# Side-chain swaps in a minibinder for an acyl dehydratase

The target, an acyl dehydratase from Alphaproteobacteria, or possibly one domain of it: MEAPVYFEELVVGASFLSEEVTVDHEEMLAYNRRNDPWPFHVDEASAARNPYGSLIASGGYTITLMYRLGHQIYNVPGRRWAVLGASEWHLKFPAPVRSGDRVRLRITIKDKRDSSRPQRGHFDLLYELLNQDDKVALSVLVAGLIERRPPA

The starting minibinder, 81 residues long: MTVRVLDADFALDERGRAVRKIPGAKVYIVRLEVSSDPRGVYGDAKYELKATLRSGLAYFFPIDEAQYEALKRLIAEAARR

Predicted complex (target, then binder):
């Protein structure tokens, strides 16, 4: 018998870690071309003239990697978090993401608070996408709602 | 023996099994692991606890040296049954 992860199971200060993924060159470029086709995302000569010196992932693609890895933590059958939704994101992009980078996601519970509704609670989660050098490539503070454990 | 890490209480039940106590319940831990030089998970932390639940969910906690030593004793006791 499997039960969701509820508000009561969250421990402020605890973290969770995904598996690692390698950034696929063709996947990154396909995203960049379709969704965010700045010259420095799609043309190597243009990217070489930019401060980063080579093609980098769109910020949007970097967010999709974060989402993909997050589902390894909070959306696995038998241990799904009873999340109702998110209301705010605060994003920072401290370092670029490039093809061949190896990234993993760390989620840290920064805070949790009671809600005026007794069946739910508020949380603040910090998402950090870490590269192979353990540098943060994406940081997202997520505010949202989670269910409380139902009465017997 | 109970070892508190952040807001989580870790102990052994009457049969020597590792549990995390929460109000009105016990959450059974299938694996407790401590490390004295964790790779980058907490930046400045020298010690780390990994607690894996029956569901497969693994919590990572920063811990200090006293907690590290107490958890080592708790883990050793659980292994003896």
């Amino acid at each position: 018998m499997e039960a969701p992860v509820y508000f009561e199971e969250l421990v402020v200060g605890a973290s969770f870690l995904s598996e690692e993924v390698t950034v696929d060159h063709e996947e990154m470029l396909a995203y960049n071309r379709r969704n965010d086709p700045w010259p420095f995302h799609v043309d190597e000569a243009s990217a070489a003239r930019n401060p980063y010196g080579s093609l980098i992932a769109s910020g949007g693609y970097t967010i999709t990697l974060m989402y993909r890895l997050g589902h390894q933590i909070y959306n696995v059958p038998g241990r799904r978090w009873a999340v109702l939704g998110a209301s705010e994101w605060h994003l920072k992009f401290p370092a670029p993401v490039r093809s061949g980078d190896r990234v993993r996601l760390r989620i840290t519970i920064k805070d949790k608070r009671d809600s005026s509704r007794p069946q739910r609670g508020h949380f603040d989660l910090l998402y950090e996408l870490l590269n192979q050098d353990d540098k943060v490539a994406l940081s997202v503070l997520v505010a949202g709602l989670i269910e409380r454990r139902p009465p017997a | 023996m109970t070892v508190r890490v952040l807001d989580a209480d870790f102990a052994l039940d009457e049969r020597g099994r590792a549990v995390r106590k929460i109000p009105g319940a016990k959450v059974y831990i299938v694996r407790l692991e401590v490390s004295s030089d964790p790779r980058g998970v907490y930046g400045d932390a020298k010690y780390e606890l990994k607690a894996t639940l029956r569901s497969g969910l693994a919590y990572f906690f920063p811990i200090d040296e006293a907690q590290y030593e107490a958890l080592k004793r708790l883990i050793a006791e659980a292994a003896r049954r």

The site centres on the target strand from Gly13 to Leu17. Binder Phe60 pairs backbone to backbone with target Ser15, while binder Leu57, Tyr59 and Phe61 together cover target Phe16, Val11 and Ala14. Charged target residues, including Glu9, Arg79 and Arg106, surround this patch.

All structures and changes in binding described here are computed, not measured. Each design is compared with the reference, the best design so far, which is initially the starting sequence.

1. What happens with tyrosine in place of Arg39, isoleucine in place of Val41, alanine in place of Gly56 and threonine in place of Ala58? Arg39 forms a salt bridge with target Asp134, and Val41's backbone hydrogen-bonds to target Arg106. Gly56 grazes target Arg79, and Ala58 grazes target Ser15 and Phe16. The set is predicted to impair binding. The binder cannot be placed reliably, and no single swap can be blamed.

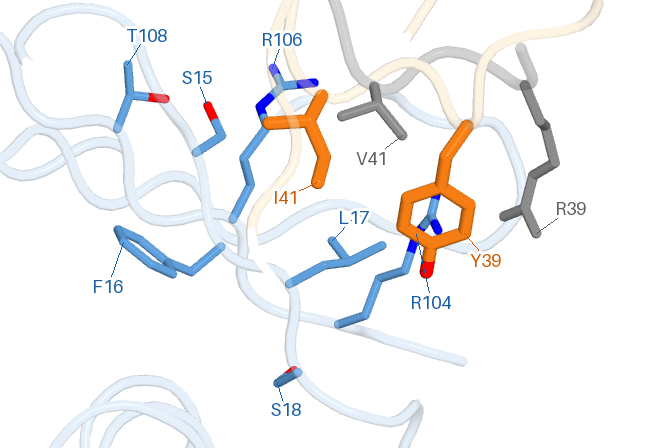
Tyr39 and Ile41 overlaid on the reference pose near target Ser15, Arg104 and Arg106, with old side chains gray, new ones orange and target residues blue. In every panel, a dashed line is a polar contact in that particular model; a bond that most other predictions lack is treated as absent in the text.

2. Does alanine in place of Ser55, a loop residue resting against target Arg79, make a difference? It brings a predicted loss, with no dependable pose. Alanine lacks only the hydroxyl, so that polar group may help beside the arginine or support the loop.

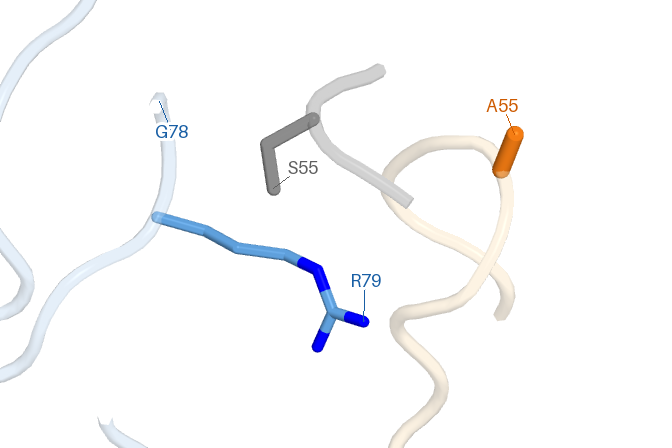
Alanine in place of Ser55, overlaid on the reference pose near target Gly78 and Arg79.

3. What about glutamine in place of Arg39, which pairs with target Asp134 but lies near the like-charged target Arg104? This swap is predicted to impair binding. Its contacts are uncertain, but keeping the salt bridge may matter more than relieving the repulsion.

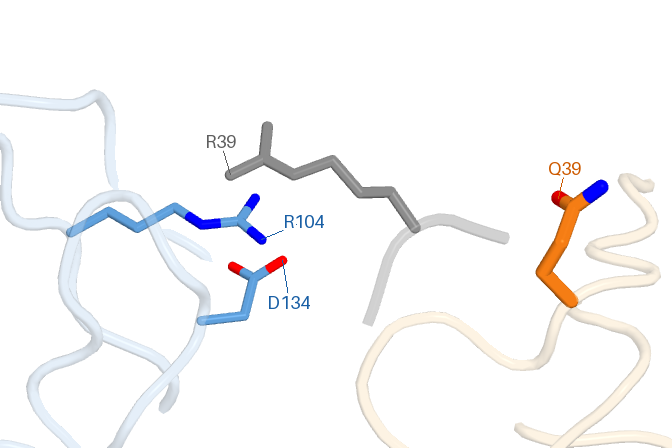
Glutamine in place of Arg39, overlaid on the reference pose near target Arg104 and Asp134.

4. How does methionine in place of Ile22 fare, where the binder just brushes target Glu8 and Arg149? The result is a predicted loss. No trustworthy pose emerges, and such faint original contacts do not explain the outcome.

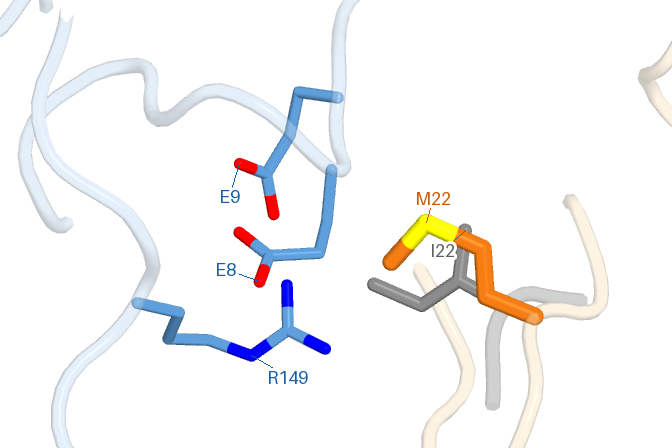
Methionine in place of Ile22, with target Glu8, Glu9 and Arg149.

5. What follows from tyrosine in place of Val41, whose backbone hydrogen-bonds to target Arg106? A loss is predicted, and the binder's position becomes unclear. The bond needs no particular side chain, but a bulky ring could shift the loop that presents it.

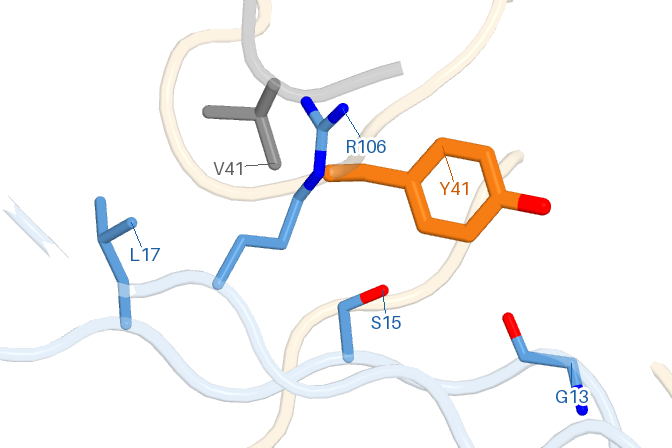
Tyrosine in place of Val41, overlaid on the reference pose near target Ser15, Leu17 and Arg106.

6. What does valine in place of Leu57 do, where leucine lies against target Phe16 and Arg79? It is predicted to impair binding, leaving the pose unresolved. Valine generally suits strands, but it may be too short to reproduce leucine's fit against the aromatic ring.

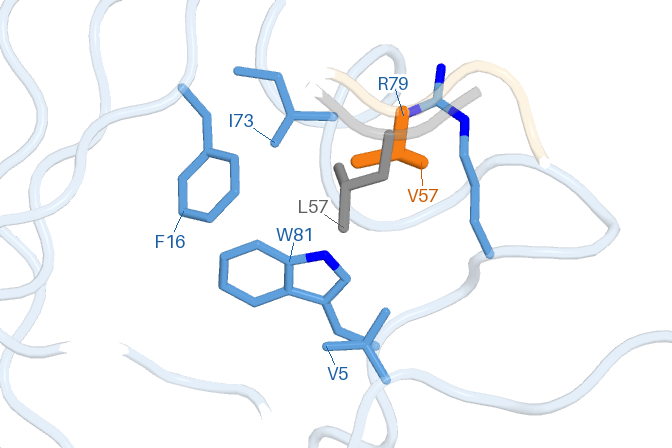
Valine in place of Leu57, overlaid on the reference pose near target Phe16, Ile73 and Arg79.

7. And tyrosine in place of Gly56, which only skims target Arg79? This design shows a predicted loss and has no reliable placement. Glycine permits backbone angles that other residues resist, and this end of the binder strand may need that freedom.

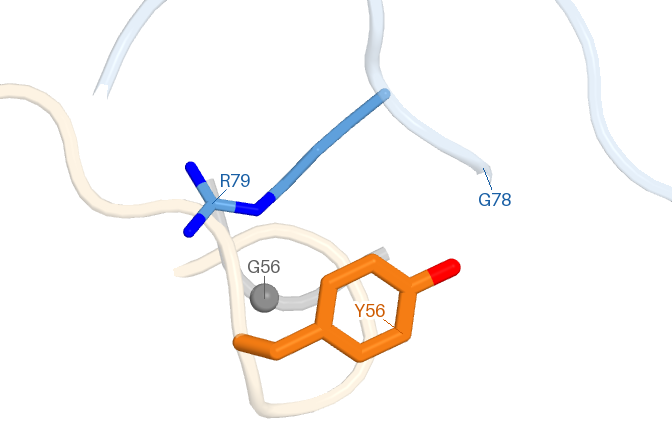
Tyrosine in place of Gly56, overlaid on the reference pose near target Gly78 and Arg79.

8. How does binding respond to leucine in place of Val41, the backbone partner of target Arg106? The swap is predicted to impair it. The new contacts are unknown, but isoleucine, tyrosine and leucine are all larger than valine, which suggests limited room in this loop.

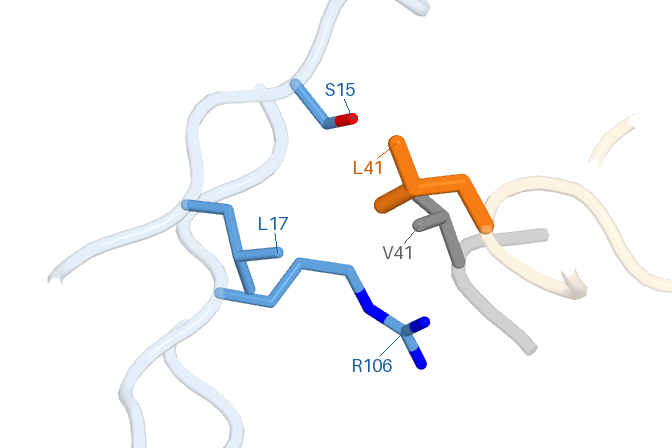
Leucine in place of Val41, with target Ser15, Leu17 and Arg106.

9. What comes of tyrosine in place of Ser55, next to target Arg79? A predicted loss follows, without a settled pose. Alanine drops the hydroxyl and tyrosine carries one on a large ring, so the position may prefer a residue both small and polar.

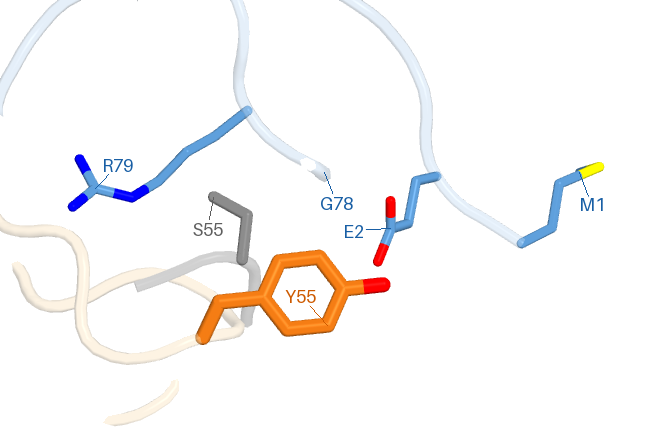
Tyrosine in place of Ser55, overlaid on the reference pose near target Gly78 and Arg79.

10. What is the joint effect of alanine in place of Ser55, phenylalanine in place of Leu57, valine in place of Ala58 and threonine in place of Phe60? Ser55 and Leu57 touch target Arg79, Leu57 also meets target Phe16, Ala58 makes only glancing contact, and Phe60 pairs with target Ser15. Together the swaps are predicted to impair binding. The pose is uncertain. Ala55 is unfavorable alone, and the strand swaps cannot be judged separately.

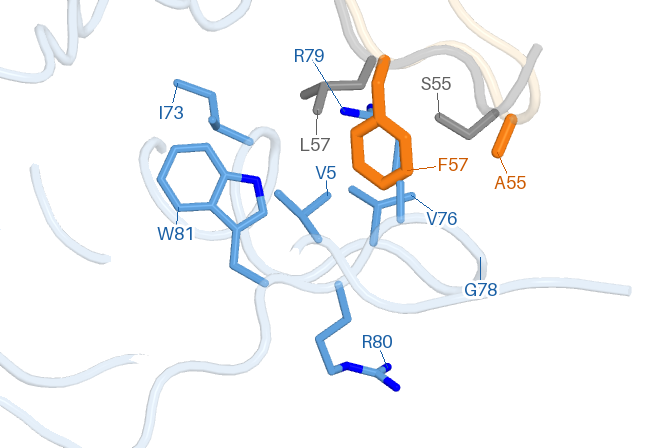
Phe57 and Ala55 overlaid on the reference pose near target Ile73, Arg79 and Trp81.

11. Does valine in place of Leu6, which sits against target Val11 and Gly13, change anything? It gives a predicted loss. The binder cannot be positioned with confidence, but the shorter side chain plausibly fails to reach this nonpolar spot.

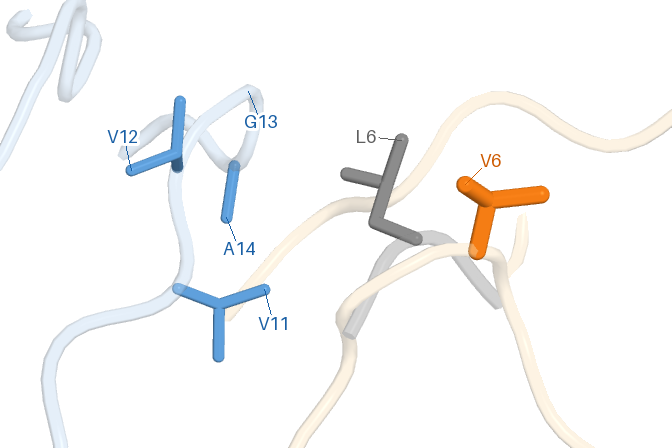
Valine in place of Leu6, overlaid on the reference pose near target Val11 and Gly13.

12. What about serine in place of Ala11, a binder strand residue with no lasting target contact? The predicted gain is large, and this design becomes the reference. Ser11 also makes no steady contact. Elsewhere, binder Gly40 gains a backbone hydrogen bond to target Ser15, while binder Tyr42 gives up its bond to that residue's backbone and settles against target Thr108 and Leu126. The effect is probably indirect, perhaps through the binder's fold.

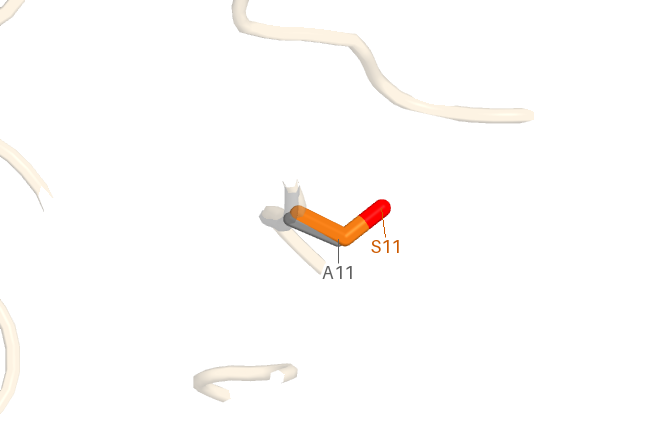
Serine in place of Ala11, with no target residue near enough to draw.

13. How does proline in place of Tyr42 fare, with the tyrosine now lying against target Thr108, Leu126 and Glu128? It is predicted to improve binding and joins Ser11 in the reference. Pro42 rests against target Arg106 instead. Proline restricts the backbone, so it may steady the loop where binder Val41 bonds to that same arginine.

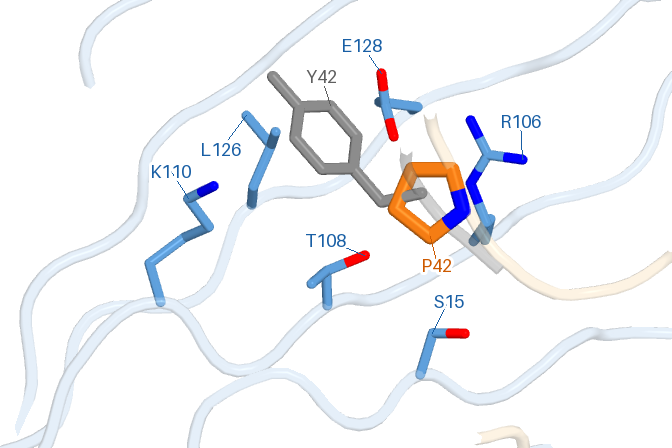
Proline in place of Tyr42, with target Arg106, Thr108, Leu126 and Glu128.

14. What happens with serine in place of Gly56, in faint contact with target Arg79? The outcome is a predicted loss. Ser56 finds no steady partner. Binder Val27 and Leu57 gain contacts with target Glu9 and Ile73, respectively, but binder Ala8 leaves target Val11, binder Ser55 leaves target Arg79, and binder Val41 loses its bond to target Arg106. Even a small side chain seems to shift the interface, consistent with a need for glycine.

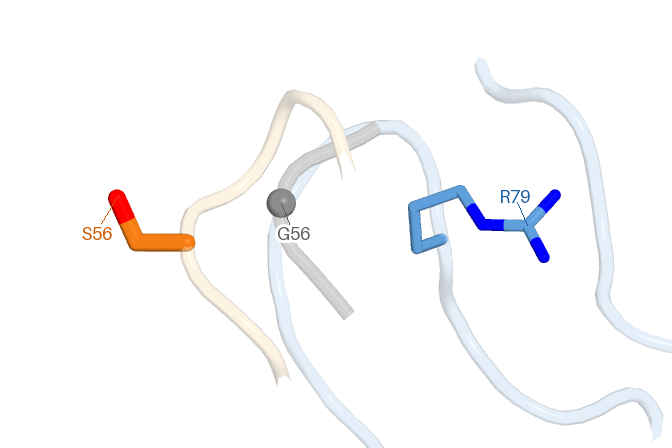
Serine in place of Gly56, with target Arg79.

15. What does alanine in place of Ile29 do, at a loop position with no persistent target contact? It is predicted to impair binding greatly, and no reliable pose remains. Interface contacts do not explain this; isoleucine's bulk may support the binder's own structure.

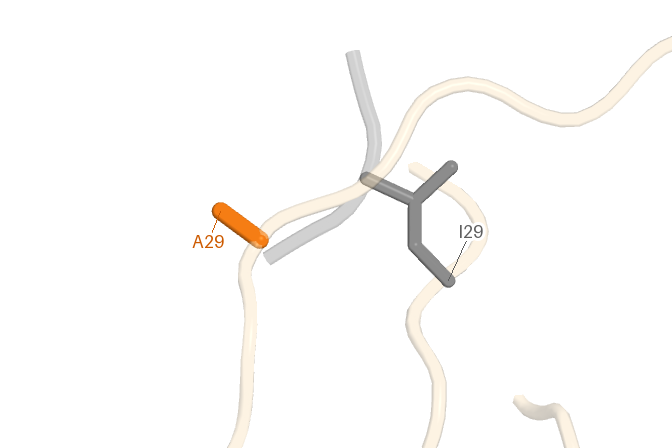
Alanine in place of Ile29, overlaid on the reference pose, with no target residue near enough to draw.

16. And glutamine in place of Leu57, which touches target Phe16 and Arg79? A loss is predicted. Gln57 still meets Phe16 and hydrogen-bonds to the backbone of target Ile73. Binder Tyr59 moves its bond from the backbone of target Glu9 to the side chain, and both it and binder Val27 now lean on Glu9. Binder Ala8 and Phe60 lose contact with target Val11 and Leu17, respectively. The new contacts apparently do not make up for leucine's nonpolar fit.

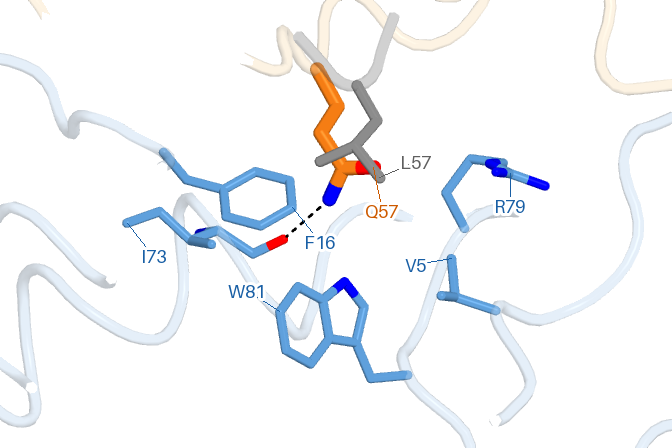
Glutamine in place of Leu57, with target Phe16, Ile73 and Arg79.

17. What results from alanine in place of Pro42, lysine in place of Leu57, tryptophan in place of Phe61 and valine in place of Pro62? Pro42 touches target Arg106, Leu57 meets target Phe16 and Arg79, Phe61 covers target Val11 and Ala14, and Pro62 grazes target Gly13. The predicted loss is large, and the pose is undetermined. A looser loop, a positive charge near Arg79 or crowding by tryptophan could each contribute, but none is tested alone.

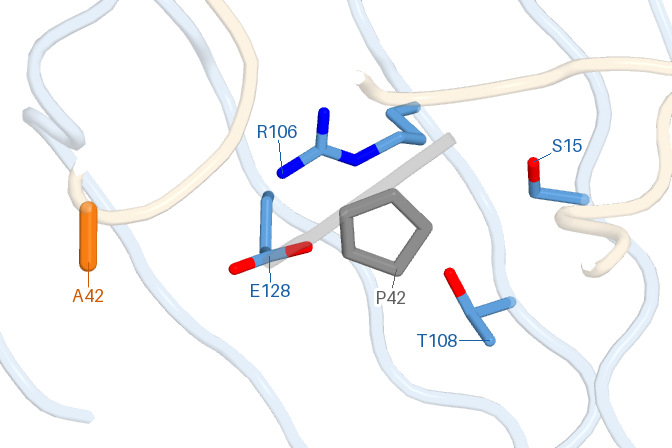
Alanine in place of Pro42, overlaid on the reference pose near target Ser15, Arg106 and Thr108.

18. What about serine in place of Glu14, methionine in place of Arg20, proline in place of Lys26 and glutamate in place of Asp37? Of these binder residues, only Arg20 steadily engages the target, bonding to the backbones of its Glu8 and Glu9 and lying against the latter. The set is predicted to improve binding and becomes the reference. Pro26 meets target Arg149, while the other new residues make no steady contact. Binder Ala25 rests on target Glu9, binder Tyr28 hydrogen-bonds to it, and binder Ile22 moves from it to target Val11. Binder Ala8 leaves Val11, and binder Gly40 loses its bond to target Ser15. A reseated loop around Pro26 may explain the gain, though no single swap can take the credit.

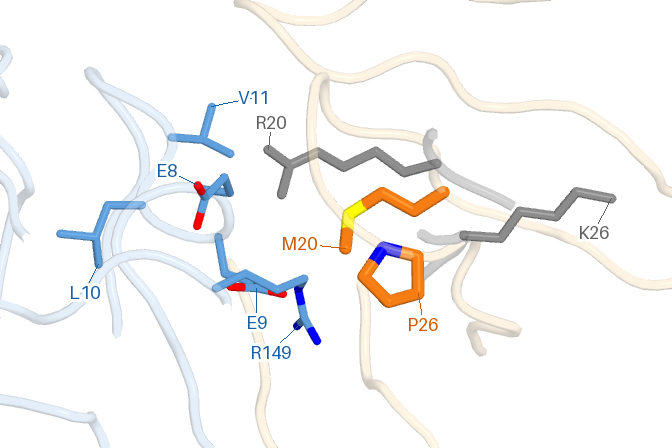
Methionine in place of Arg20 and proline in place of Lys26, with target Glu8, Glu9, Val11 and Arg149.

Design 18 is the best overall, with a confidently modelled interface and a large predicted gain over the start. It carries Ser11, Ser14, Met20, Pro26, Glu37 and Pro42.

Its sequence: MTVRVLDADFSLDSRGRAVMKIPGAPVYIVRLEVSSEPRGVPGDAKYELKATLRSGLAYFFPIDEAQYEALKRLIAEAARR

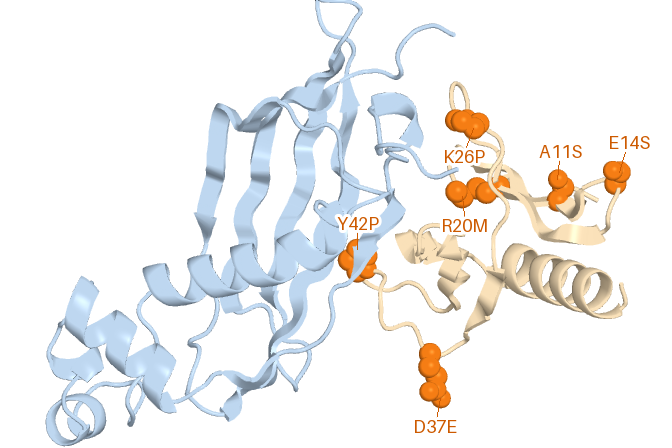
The final complex, with the target pale blue, the binder pale orange and side chains that differ from the start as orange spheres.

For this target, the predictions favor a binder strand that pairs with target Ser15 through Phe60 and covers the neighboring nonpolar surface. Binder Leu57 and Tyr59 lie on target Phe16, Phe60 on target Leu17, and Phe61 on target Val11 and Ala14, with binder Leu6 and Ile22 also meeting Val11. Leucine is preferred at binder positions 6 and 57, while the aromatic residues are never varied alone.

Around that core, the predictions favor loops fitted to the charged rim. Small, polar Ser55 meets target Arg79, with glycine following it. Compact Val41 and rigid Pro42 hold target Arg106. Binder Ala25, Pro26 and Tyr28 supply packing and hydrogen bonds around target Glu9 and Arg149.

They disfavor shortening either leucine, making binder position 57 polar, enlarging Val41, replacing Ser55 or Gly56, and removing the charge of Arg39. Positions without steady target contacts also deserve care, since the predictions strongly favor serine over alanine at binder position 11 and isoleucine over alanine at position 29.